# Substitutions in a minibinder against a DUF296 domain-containing protein

The target was a DUF296 domain-containing protein from Actinomycetes, possibly a single domain of it: MKVLEVRNAELIESITKQAAEQRITYAAIVALIGAVDSFTLSTNPAGDPTAHTYSTYPLPAEMTATGEIIDGKPHIHAVMAVQGDRTIGGHLHKAQIDTFFARAYVIPTEHHIALRTNEQIVVEQIPDDGPPGRGRINDTRVTLP

The starting binder had 63 residues: MTEEEEKRYEENLPLFNRSLKSYIKLKKEGIEVTDEALVEFNQIGASFFPSYEEFLAYLDSAQ

Structure prediction before any mutation:
Amino acid sequence: MKVLEVRNAELIESITKQAAEQRITYAAIVALIGAVDSFTLSTNPAGDPTAHTYSTYPLPAEMTATGEIIDGKPHIHAVMAVQGDRTIGGHLHKAQIDTFFARAYVIPTEHHIALRTNEQIVVEQIPDDGPPGRGRINDTRVTLP
Amino acid sequence: MTEEEEKRYEENLPLFNRSLKSYIKLKKEGIEVTDEALVEFNQIGASFFPSYEEFLAYLDSAQ
């Protein structure tokens, strides 16, 4: 298990840099805890489940999070406790640390399956000008925003 | 102000100043603070402004 500490930095950039320095390409982030001075989250809007809305909060917060590292990039879901015993949760894209610190507890893994949705990727080849009559497949891809 | 309102003001002022510093920094970086985030910021700001509109006007003038 590796412990990545973040001080006076942007959290996602710091974890990414420290993971690269330690040659961590795939991992579980089993605990991510600390305090941040501002943070950016996304959630799915109720009207469009495929869109993502980013909101940046200029609020000190106590962070509880978990996630993973995939292809050297952190993917973190966080709950941010702000003043008034309120919590704001979502996909964490950015968190500035200026006052306190954060620690990521990381377990490197050997590989990860990179499917982004529950939908199967259907590959249909689409050149109608391909080999005569055989192996023609229409290419159908699911693109994420 | 009541004695309780003055106490709340003094207790919340450091938190407001930390949030305001972060807000000003985000403005200088060209990062939008959305309406949802401003409503959450006003949970702090409500101790200092009589209305949401006055809070927003203050933020627009902050540098």
């Amino acid at each position: 298990m590796k412990v990545l500490e973040v001080r006076n930095a942007e959290l996602i950039e710091s974890i990414t840099k420290q993971a690269a320095e330690q040659r961590i390409t795939y991992a579980a982030i089993v605990a991510l805890i600390g305090a941040v001075d501002s943070f950016t989250l996304s959630t799915n809007p109720a009207g469009d489940p495929t869109a993502h809305t980013y909101s940046t909060y200029p609020l000190p917060a106590e962070m509880t999070a978990t996630g993973e590292i995939i292809d050297g990039k952190p993917h973190i879901h966080a709950v941010m406790a702000v003043q008034g015993d309120r919590t704001i949760g979502g996909h964490l894209h950015k968190a500035q640390i200026d006052t306190f610190f954060a620690r990521a507890y990381v377990i490197p893994t050997e590989h990860h399956i990179a499917l982004r949705t529950n939908e199967q990727i259907v590959v249909e080849q689409i050149p109608d000008d391909g080999p005569p009559g055989r192996g023609r497949i229409n290419d159908t891809r699911v693109t994420l925003p | 102000m009541t004695e309780e309102e003055e106490k709340r003001y003094e207790e919340n002022l450091p938190l407001f100043n930390r949030s305001l510093k972060s807000y000003i920094k985000l403005k200088k970086e060209g990062i939008e603070v959305t309406d949802e985030a401003l409503v959450e910021f006003n949970q702090i700001g409500a101790s200092f402004f009589p209305s949401y509109e006055e809070f927003l006007a203050y933020l627009d003038s902050a540098q």

The site consisted of target strands carrying Asp37, Ser55 to Tyr57, Arg86 and Ile88, and loops carrying Pro58 to Pro60, Gln83 and Asp98 to Phe100. The binder met it with two helices and their connecting loop. Everything said here about structures and binding outcomes was computed rather than measured. Each step began from the parent sequence, meaning the best design up to that point.

## Step 1: Arginine in place of Leu15

With arginine in place of Leu15, predicted affinity was compromised. The leucine, on the first helix, had rested against target Pro60 and Gln83, and the variant could not be placed reliably on the target. A long, charged side chain probably suited the nonpolar proline ring less well. The parent sequence stayed unchanged.

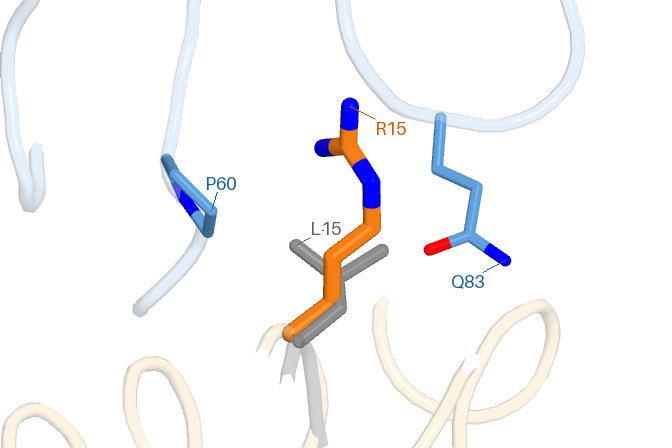
Arginine (orange) in place of binder Leu15 (gray), with target Pro60 and Gln83 (blue). These views use one predicted model apiece and draw its polar contacts as dashes; the text goes by what most predictions agree on, which may be fewer bonds.

## Step 2: Glutamate in place of Ile31 and Pro50

In this step, glutamate in place of both Ile31 and Pro50 rendered the modelled binder far less sticky toward the target. Of these loop residues, Ile31 had touched target Thr56, while Pro50 had no regular partner. No dependable complex emerged. Charging a nonpolar contact or freeing a backbone restrained by proline could each have been costly, and both substitutions were dropped.

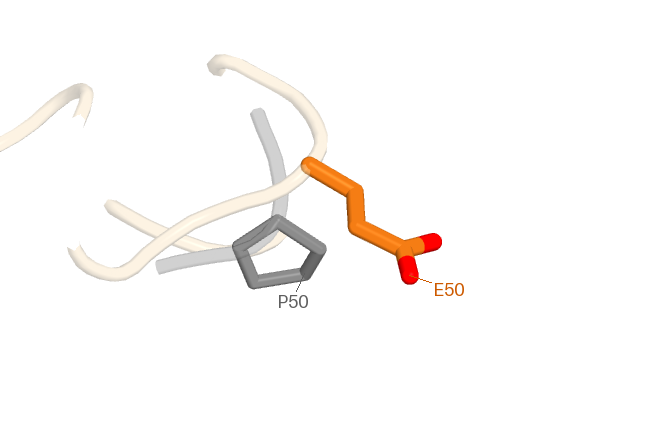
Glutamate in place of binder Pro50, overlaid on the parent's pose, with no target residue near enough to draw.

## Step 3: Arginine in place of Ala37

When arginine was put in place of Ala37, predicted binding went down. The alanine, on the second helix, had sat against target Tyr57, and the variant's position on the target was uncertain. An alanine contact implies a close approach, so arginine may have lacked room. Alanine stayed.

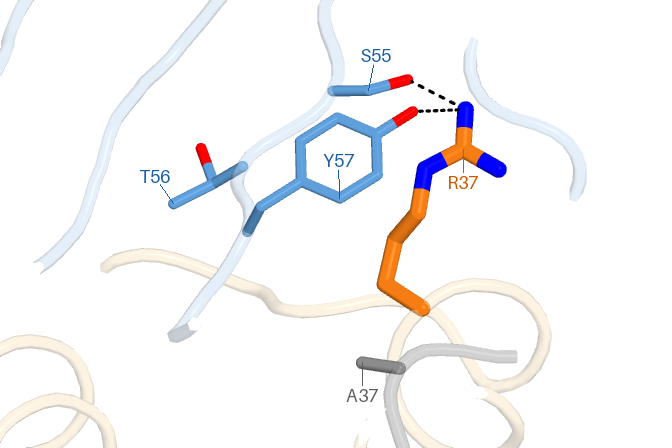
Arginine in place of binder Ala37, with target Ser55, Thr56 and Tyr57.

## Step 4: Glutamate in place of Arg18, methionine in place of Phe41

It seemed that glutamate in place of Arg18, with methionine in place of Phe41, left computed affinity lower. On the first helix, Arg18 had formed a salt bridge with target Asp37 and lain against Pro60 and Thr99. On the second, Phe41 had covered target Pro58 and Leu59. The variant gave no trustworthy arrangement and was set aside. Repulsion between acids or loss of the aromatic ring might have been responsible.

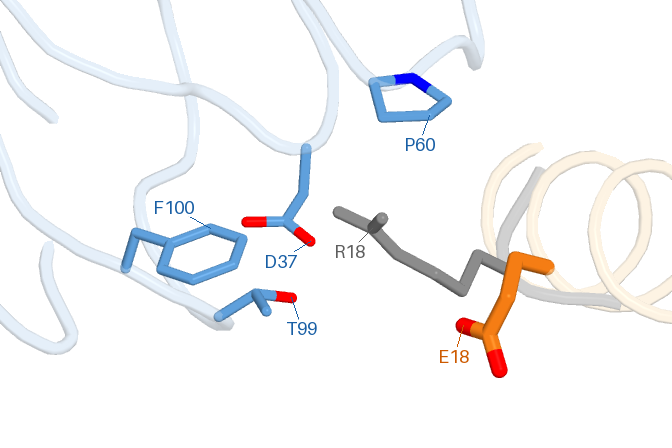
Glutamate in place of binder Arg18, with target Asp37, Pro60, Thr99 and Phe100.

## Step 5: Threonine in place of Ile31, valine in place of Glu40

Predicted affinity with threonine in place of Ile31 and valine in place of Glu40 was essentially unaltered. Threonine, branched like isoleucine, still touched target Thr56. On the second helix, valine gave up the salt bridge to target Arg86 and the contact with Ile88, but lay against Tyr57, Leu59 and Arg86. Nonpolar contact may have offset the lost charge pair. Neither substitution was kept.

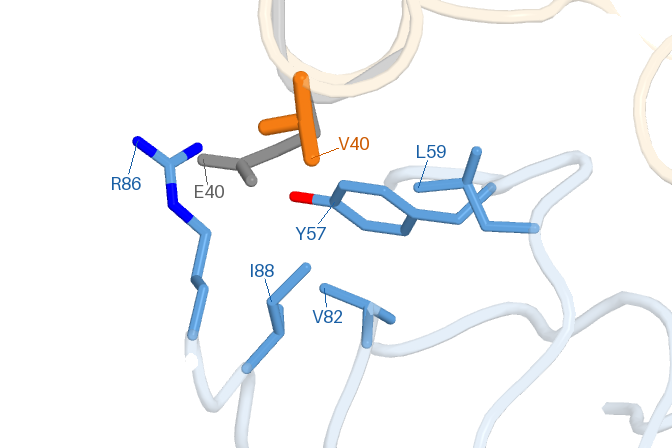
Valine in place of binder Glu40, with target Tyr57, Leu59, Val82, Arg86 and Ile88.

## Step 6: Phenylalanine in place of Tyr23 and Ala37

Phenylalanine in place of both Tyr23 and Ala37 made the binder far less sticky in the prediction. The original residues had met target Pro58 and Tyr57, respectively, whereas the variant found no clear placement and was discarded. Together with step 3, this suggested crowding at binder position 37, although loss of the tyrosine hydroxyl was not tested alone.

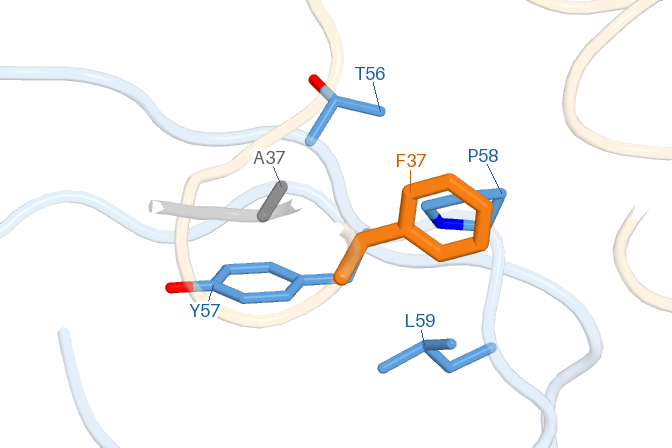
Phenylalanine in place of binder Ala37, overlaid on the parent's pose, with target Thr56 to Leu59.

## Step 7: Isoleucine in place of Val33, tyrosine in place of Phe41

When isoleucine was put in place of Val33 and tyrosine in place of Phe41, expected binding stayed about flat. In the binder's loop, isoleucine retained the contact with target Pro58 and also reached Thr56. Tyrosine covered target Pro58 and Leu59 as phenylalanine had. These modest enlargements apparently fitted without benefit, and the parent sequence stood.

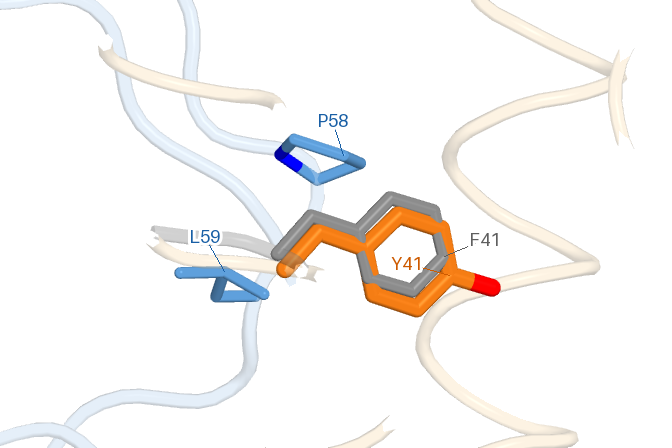
Tyrosine in place of binder Phe41, with target Pro58 and Leu59.

## Step 8: Tyrosine in place of Arg18, leucine in place of Lys25

Tyrosine in place of Arg18 and leucine in place of Lys25 appeared to leave predicted affinity lower. These substitutions removed the first helix's charged partners for target Asp37 and Asp98, respectively, and no convincing complex formed. Either loss, or the shape of the new side chains, could have mattered. The pair was dropped.

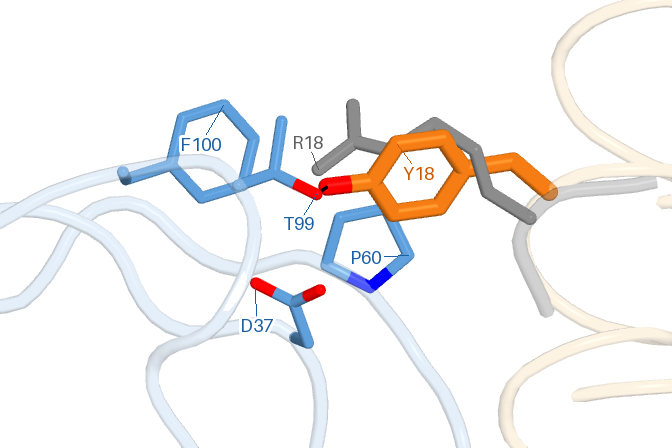
Tyrosine in place of binder Arg18, with target Asp37, Pro60, Thr99 and Phe100.

## Step 9: Histidine in place of Lys25

Computed affinity with histidine in place of Lys25 was severely compromised. Lysine had made a salt bridge with target Asp98, and this substitution alone left the binder's placement unresolved. Histidine is shorter and mostly uncharged at neutral pH, so the position probably needed reach, positive charge or both. Lysine remained.

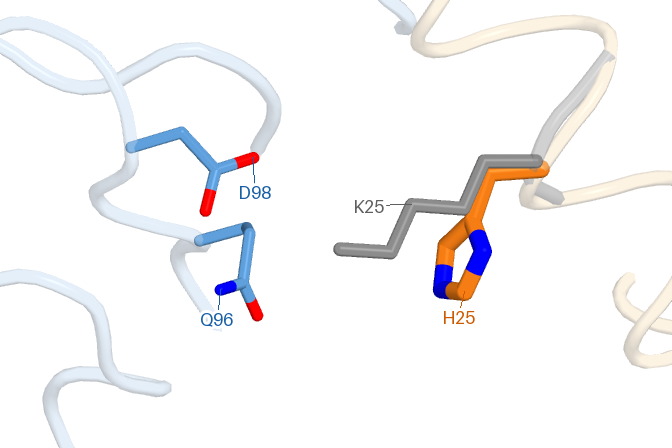
Histidine in place of binder Lys25, with target Gln96 and Asp98.

## Step 10: Isoleucine in place of Ser19, tryptophan in place of Ile31

Isoleucine in place of Ser19 and tryptophan in place of Ile31 rendered the modelled binder much less sticky. The serine, on the first helix, had hydrogen-bonded to the backbone of target Pro58, which an isoleucine side chain cannot do. Tryptophan may also have been too bulky beside target Thr56. The variant had no reliable fit and was not retained.

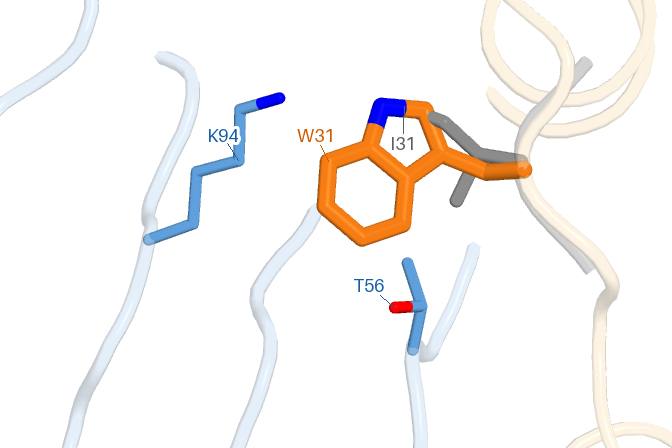
Tryptophan in place of binder Ile31, overlaid on the parent's pose, with target Thr56 and Lys94.

## Step 11: Glutamine in place of Tyr23, aspartate in place of Glu40

With glutamine in place of Tyr23 and aspartate in place of Glu40, predicted binding went down sharply. Glutamine removed the ring that had lain against target Pro58, and aromatic rings generally pair well with proline. Aspartate kept its charge but may have fallen short of target Arg86. The complex was too uncertain to distinguish these explanations, and the starting design remained the parent sequence.

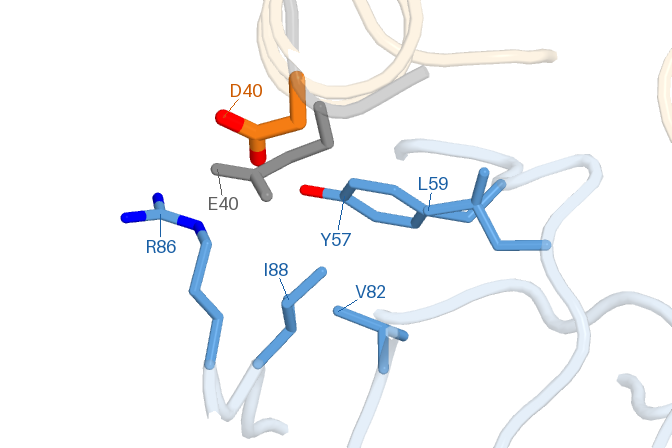
Aspartate in place of binder Glu40, overlaid on the parent's pose, with target Tyr57, Leu59, Arg86 and Ile88.

## Step 12: Isoleucine in place of Arg18, arginine in place of Lys25

It seemed that isoleucine in place of Arg18 and arginine in place of Lys25 left computed affinity higher. Isoleucine lost the salt bridge but rested against target Asp37, Pro60 and Phe100, a largely nonpolar patch. Arginine preserved the bridge to target Asp98 and also touched Gln96. Positive charge was therefore dispensable at position 18 in this pairing, though the gain could have come from either substitution. Both were carried forward.

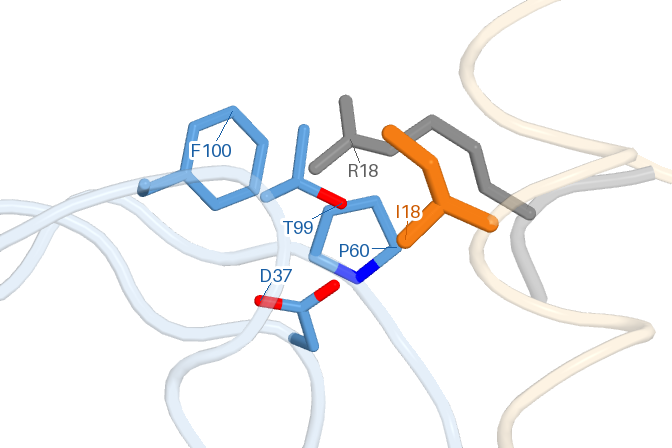
Isoleucine in place of binder Arg18, with target Asp37, Pro60, Thr99 and Phe100.

## Step 13: Glycine in place of Ala37, arginine in place of Gln43

Predicted affinity with glycine in place of Ala37 and arginine in place of Gln43 was improved. Glycine only grazed target Thr56 to Leu59. Arginine, on the second helix, lay against target Arg86 as glutamine had, despite their like charges.

Nearby, binder Thr34 gained a hydrogen bond to the backbone of target Thr56, and binder Glu36 met target Tyr57. Binder Ile31 moved from target Thr56 to Lys94, while binder Phe41 lost touch with target Leu59. Removing the alanine methyl may have let this region settle differently, but neither substitution was isolated. Both entered the parent sequence.

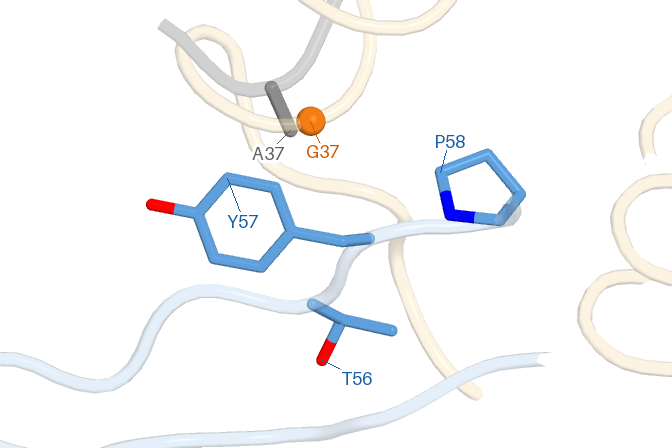
Glycine in place of binder Ala37, with target Thr56, Tyr57 and Pro58.

## Step 14: Phenylalanine in place of Tyr23, lysine in place of Arg43

Phenylalanine in place of Tyr23 and lysine in place of Arg43 left the modelled binder about as sticky as before. The respective contacts with target Pro58 and Arg86 persisted. Binder Val33 also reached target Thr56, and binder Glu36 hydrogen-bonded to target Ser55. The tyrosine hydroxyl thus looked dispensable, which pointed to position 37 as the likelier problem in step 6. The parent sequence was retained.

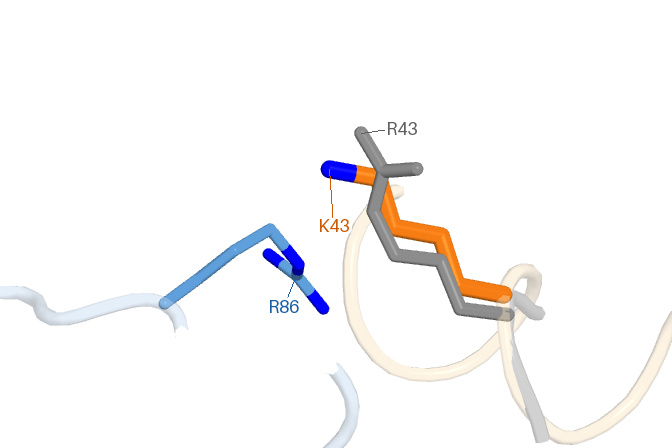
Lysine in place of binder Arg43, with target Arg86.

## Step 15: Aspartate in place of Asn12, glutamate in place of Arg25

When aspartate was put in place of Asn12 and glutamate in place of Arg25, expected binding went down. Aspartate preserved the first helix's hydrogen bond to target Gln83, but glutamate lost hold of target Gln96 and Asp98. Charge reversal beside that acid was the more plausible cause, in keeping with step 9. Neither substitution was adopted.

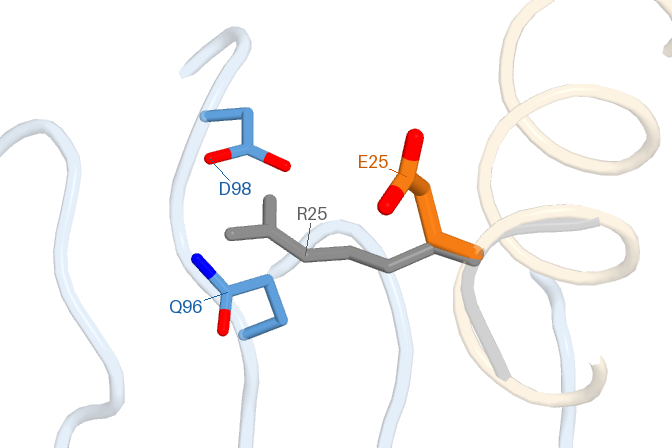
Glutamate in place of binder Arg25, with target Gln96 and Asp98.

## Step 16: Arginine in place of Tyr9

Arginine in place of Tyr9 appeared to leave predicted affinity higher. Neither residue at this first-helix position touched the target consistently, so the contacts did not explain the result. The arginine was carried forward.

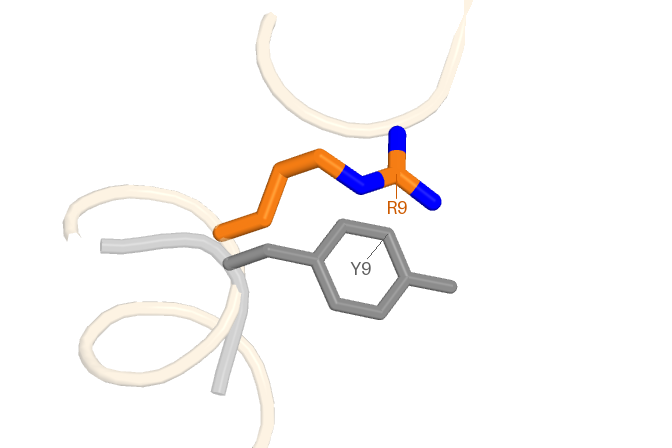
Arginine in place of binder Tyr9, with no target residue near enough to draw.

## Step 17: Glutamine in place of Glu40, leucine in place of Arg43

Computed affinity with glutamine in place of Glu40 and leucine in place of Arg43 was compromised. Glutamine still touched target Tyr57 and Ile88, but lost Leu59 and exchanged the salt bridge to Arg86 for a hydrogen bond. Leucine lay against that same arginine without repelling it. The lost bridge may have contributed, although step 5 had tolerated its removal in another setting. The pair was dropped.

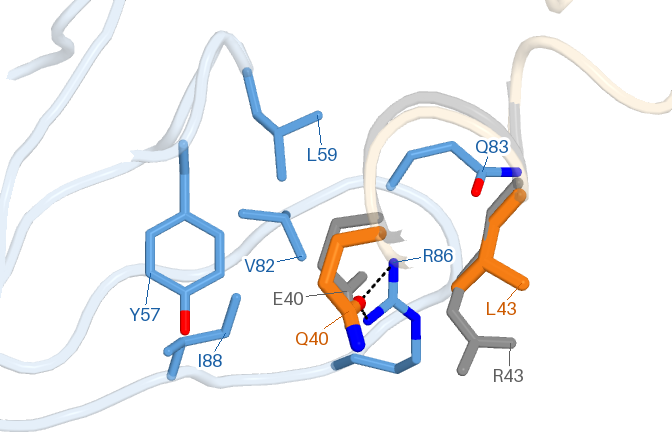
Glutamine in place of binder Glu40 and leucine in place of Arg43, with target Tyr57, Leu59, Gln83, Arg86 and Ile88.

## Step 18: Tyrosine in place of Phe41, valine in place of Ile44

Tyrosine in place of Phe41 and valine in place of Ile44 made the binder far less sticky in the prediction. Tyrosine stayed on target Pro58, and valine rested against target Gln83, which isoleucine had only brushed. Binder Asn12 lost its hydrogen bond to that glutamine, while binder Arg43 gained one to its backbone and binder Ile18 regained contact with target Phe100.

Tyrosine had been tolerated in step 7, so the valine or the changed parent sequence may have mattered. The contacts did not readily explain so large a drop, and neither substitution was kept.

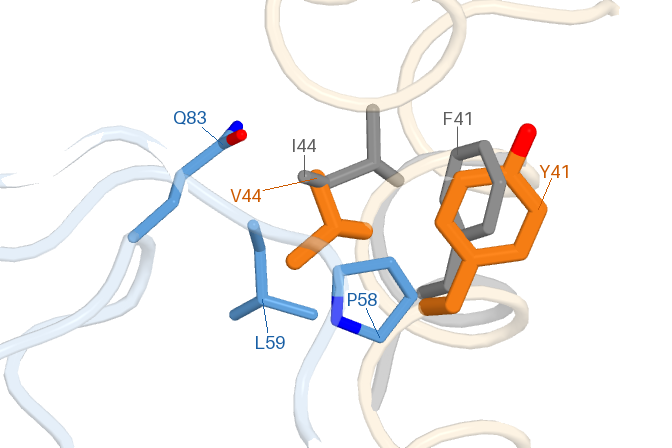
Tyrosine in place of binder Phe41 and valine in place of Ile44, with target Pro58, Leu59 and Gln83.

## Step 19: Valine in place of Ile18, leucine in place of Tyr23

With valine in place of Ile18 and leucine in place of Tyr23, predicted binding fell steeply. The smaller residues still touched target Pro60 and Pro58, respectively. Binder Leu15, Ile44 and Phe48 gained contacts with target Pro60, Leu59 and Gln83, in that order. However, binder Asn12 lost its hydrogen bond to target Gln83, and binder Glu40 parted from target Ile88. Thinner coverage of the prolines may have shifted the interface. The parent sequence stood.

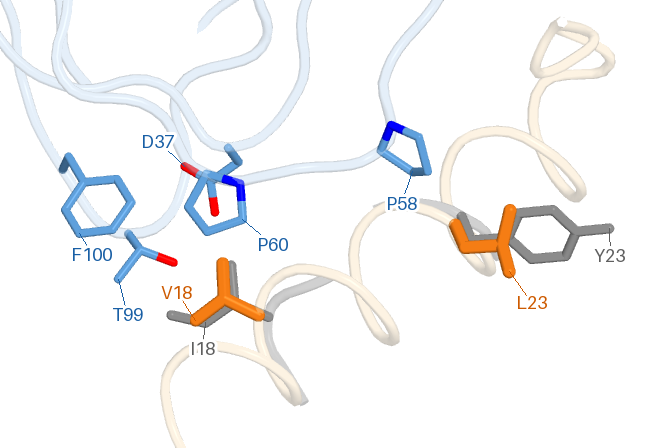
Valine in place of binder Ile18 and leucine in place of Tyr23, with target Asp37, Pro58, Pro60 and Phe100.

## The resulting design

The best design came from step 16 and was predicted to bind far better than the start. It carried Arg9, Ile18, Arg25, Gly37 and Arg43.

Its sequence was: MTEEEEKRREENLPLFNISLKSYIRLKKEGIEVTDEGLVEFNRIGASFFPSYEEFLAYLDSAQ

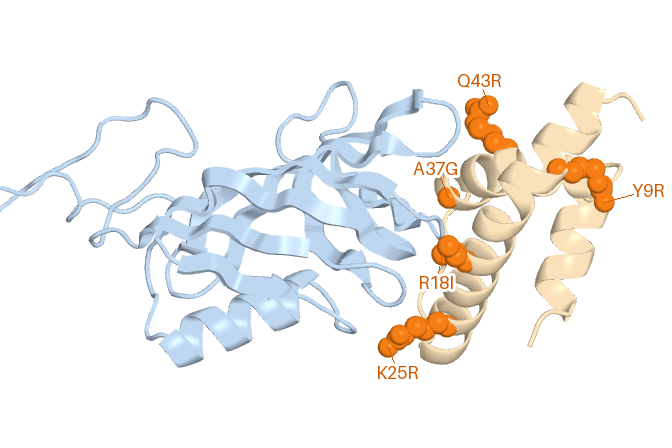
The whole final complex, with the target pale blue, the binder pale orange and side chains that differ from the start as orange spheres.

## What the predictions favored

The interface centered on target Pro58, surrounded by binder Ser22, Tyr23, Leu26, Val33 and Phe41. The predictions favored an aromatic ring at position 23 and nonpolar residues near target Pro60, namely binder Leu15 and Ile18. The best design also had hydrogen bonds from binder Ser19, Ser22 and Thr34 to the target backbone, and from binder Asn12 to target Gln83.

Opposite target Asp98, the predictions favored a long, positive side chain at binder position 25. Along target Tyr57, they favored alanine or glycine at binder position 37 and glutamate at 40, where valine was also tolerated. Either arginine or lysine served at 43, and arginine at 9 helped without a steady contact.

The clearest things to avoid, each tested alone, were arginine at binder position 15 or 37 and histidine at 25. Paired substitutions argued less directly against an acid at 18 or 25, a bulky ring at 37, loss of the hydroxyl at 19, and shortening the isoleucines at 18 and 44.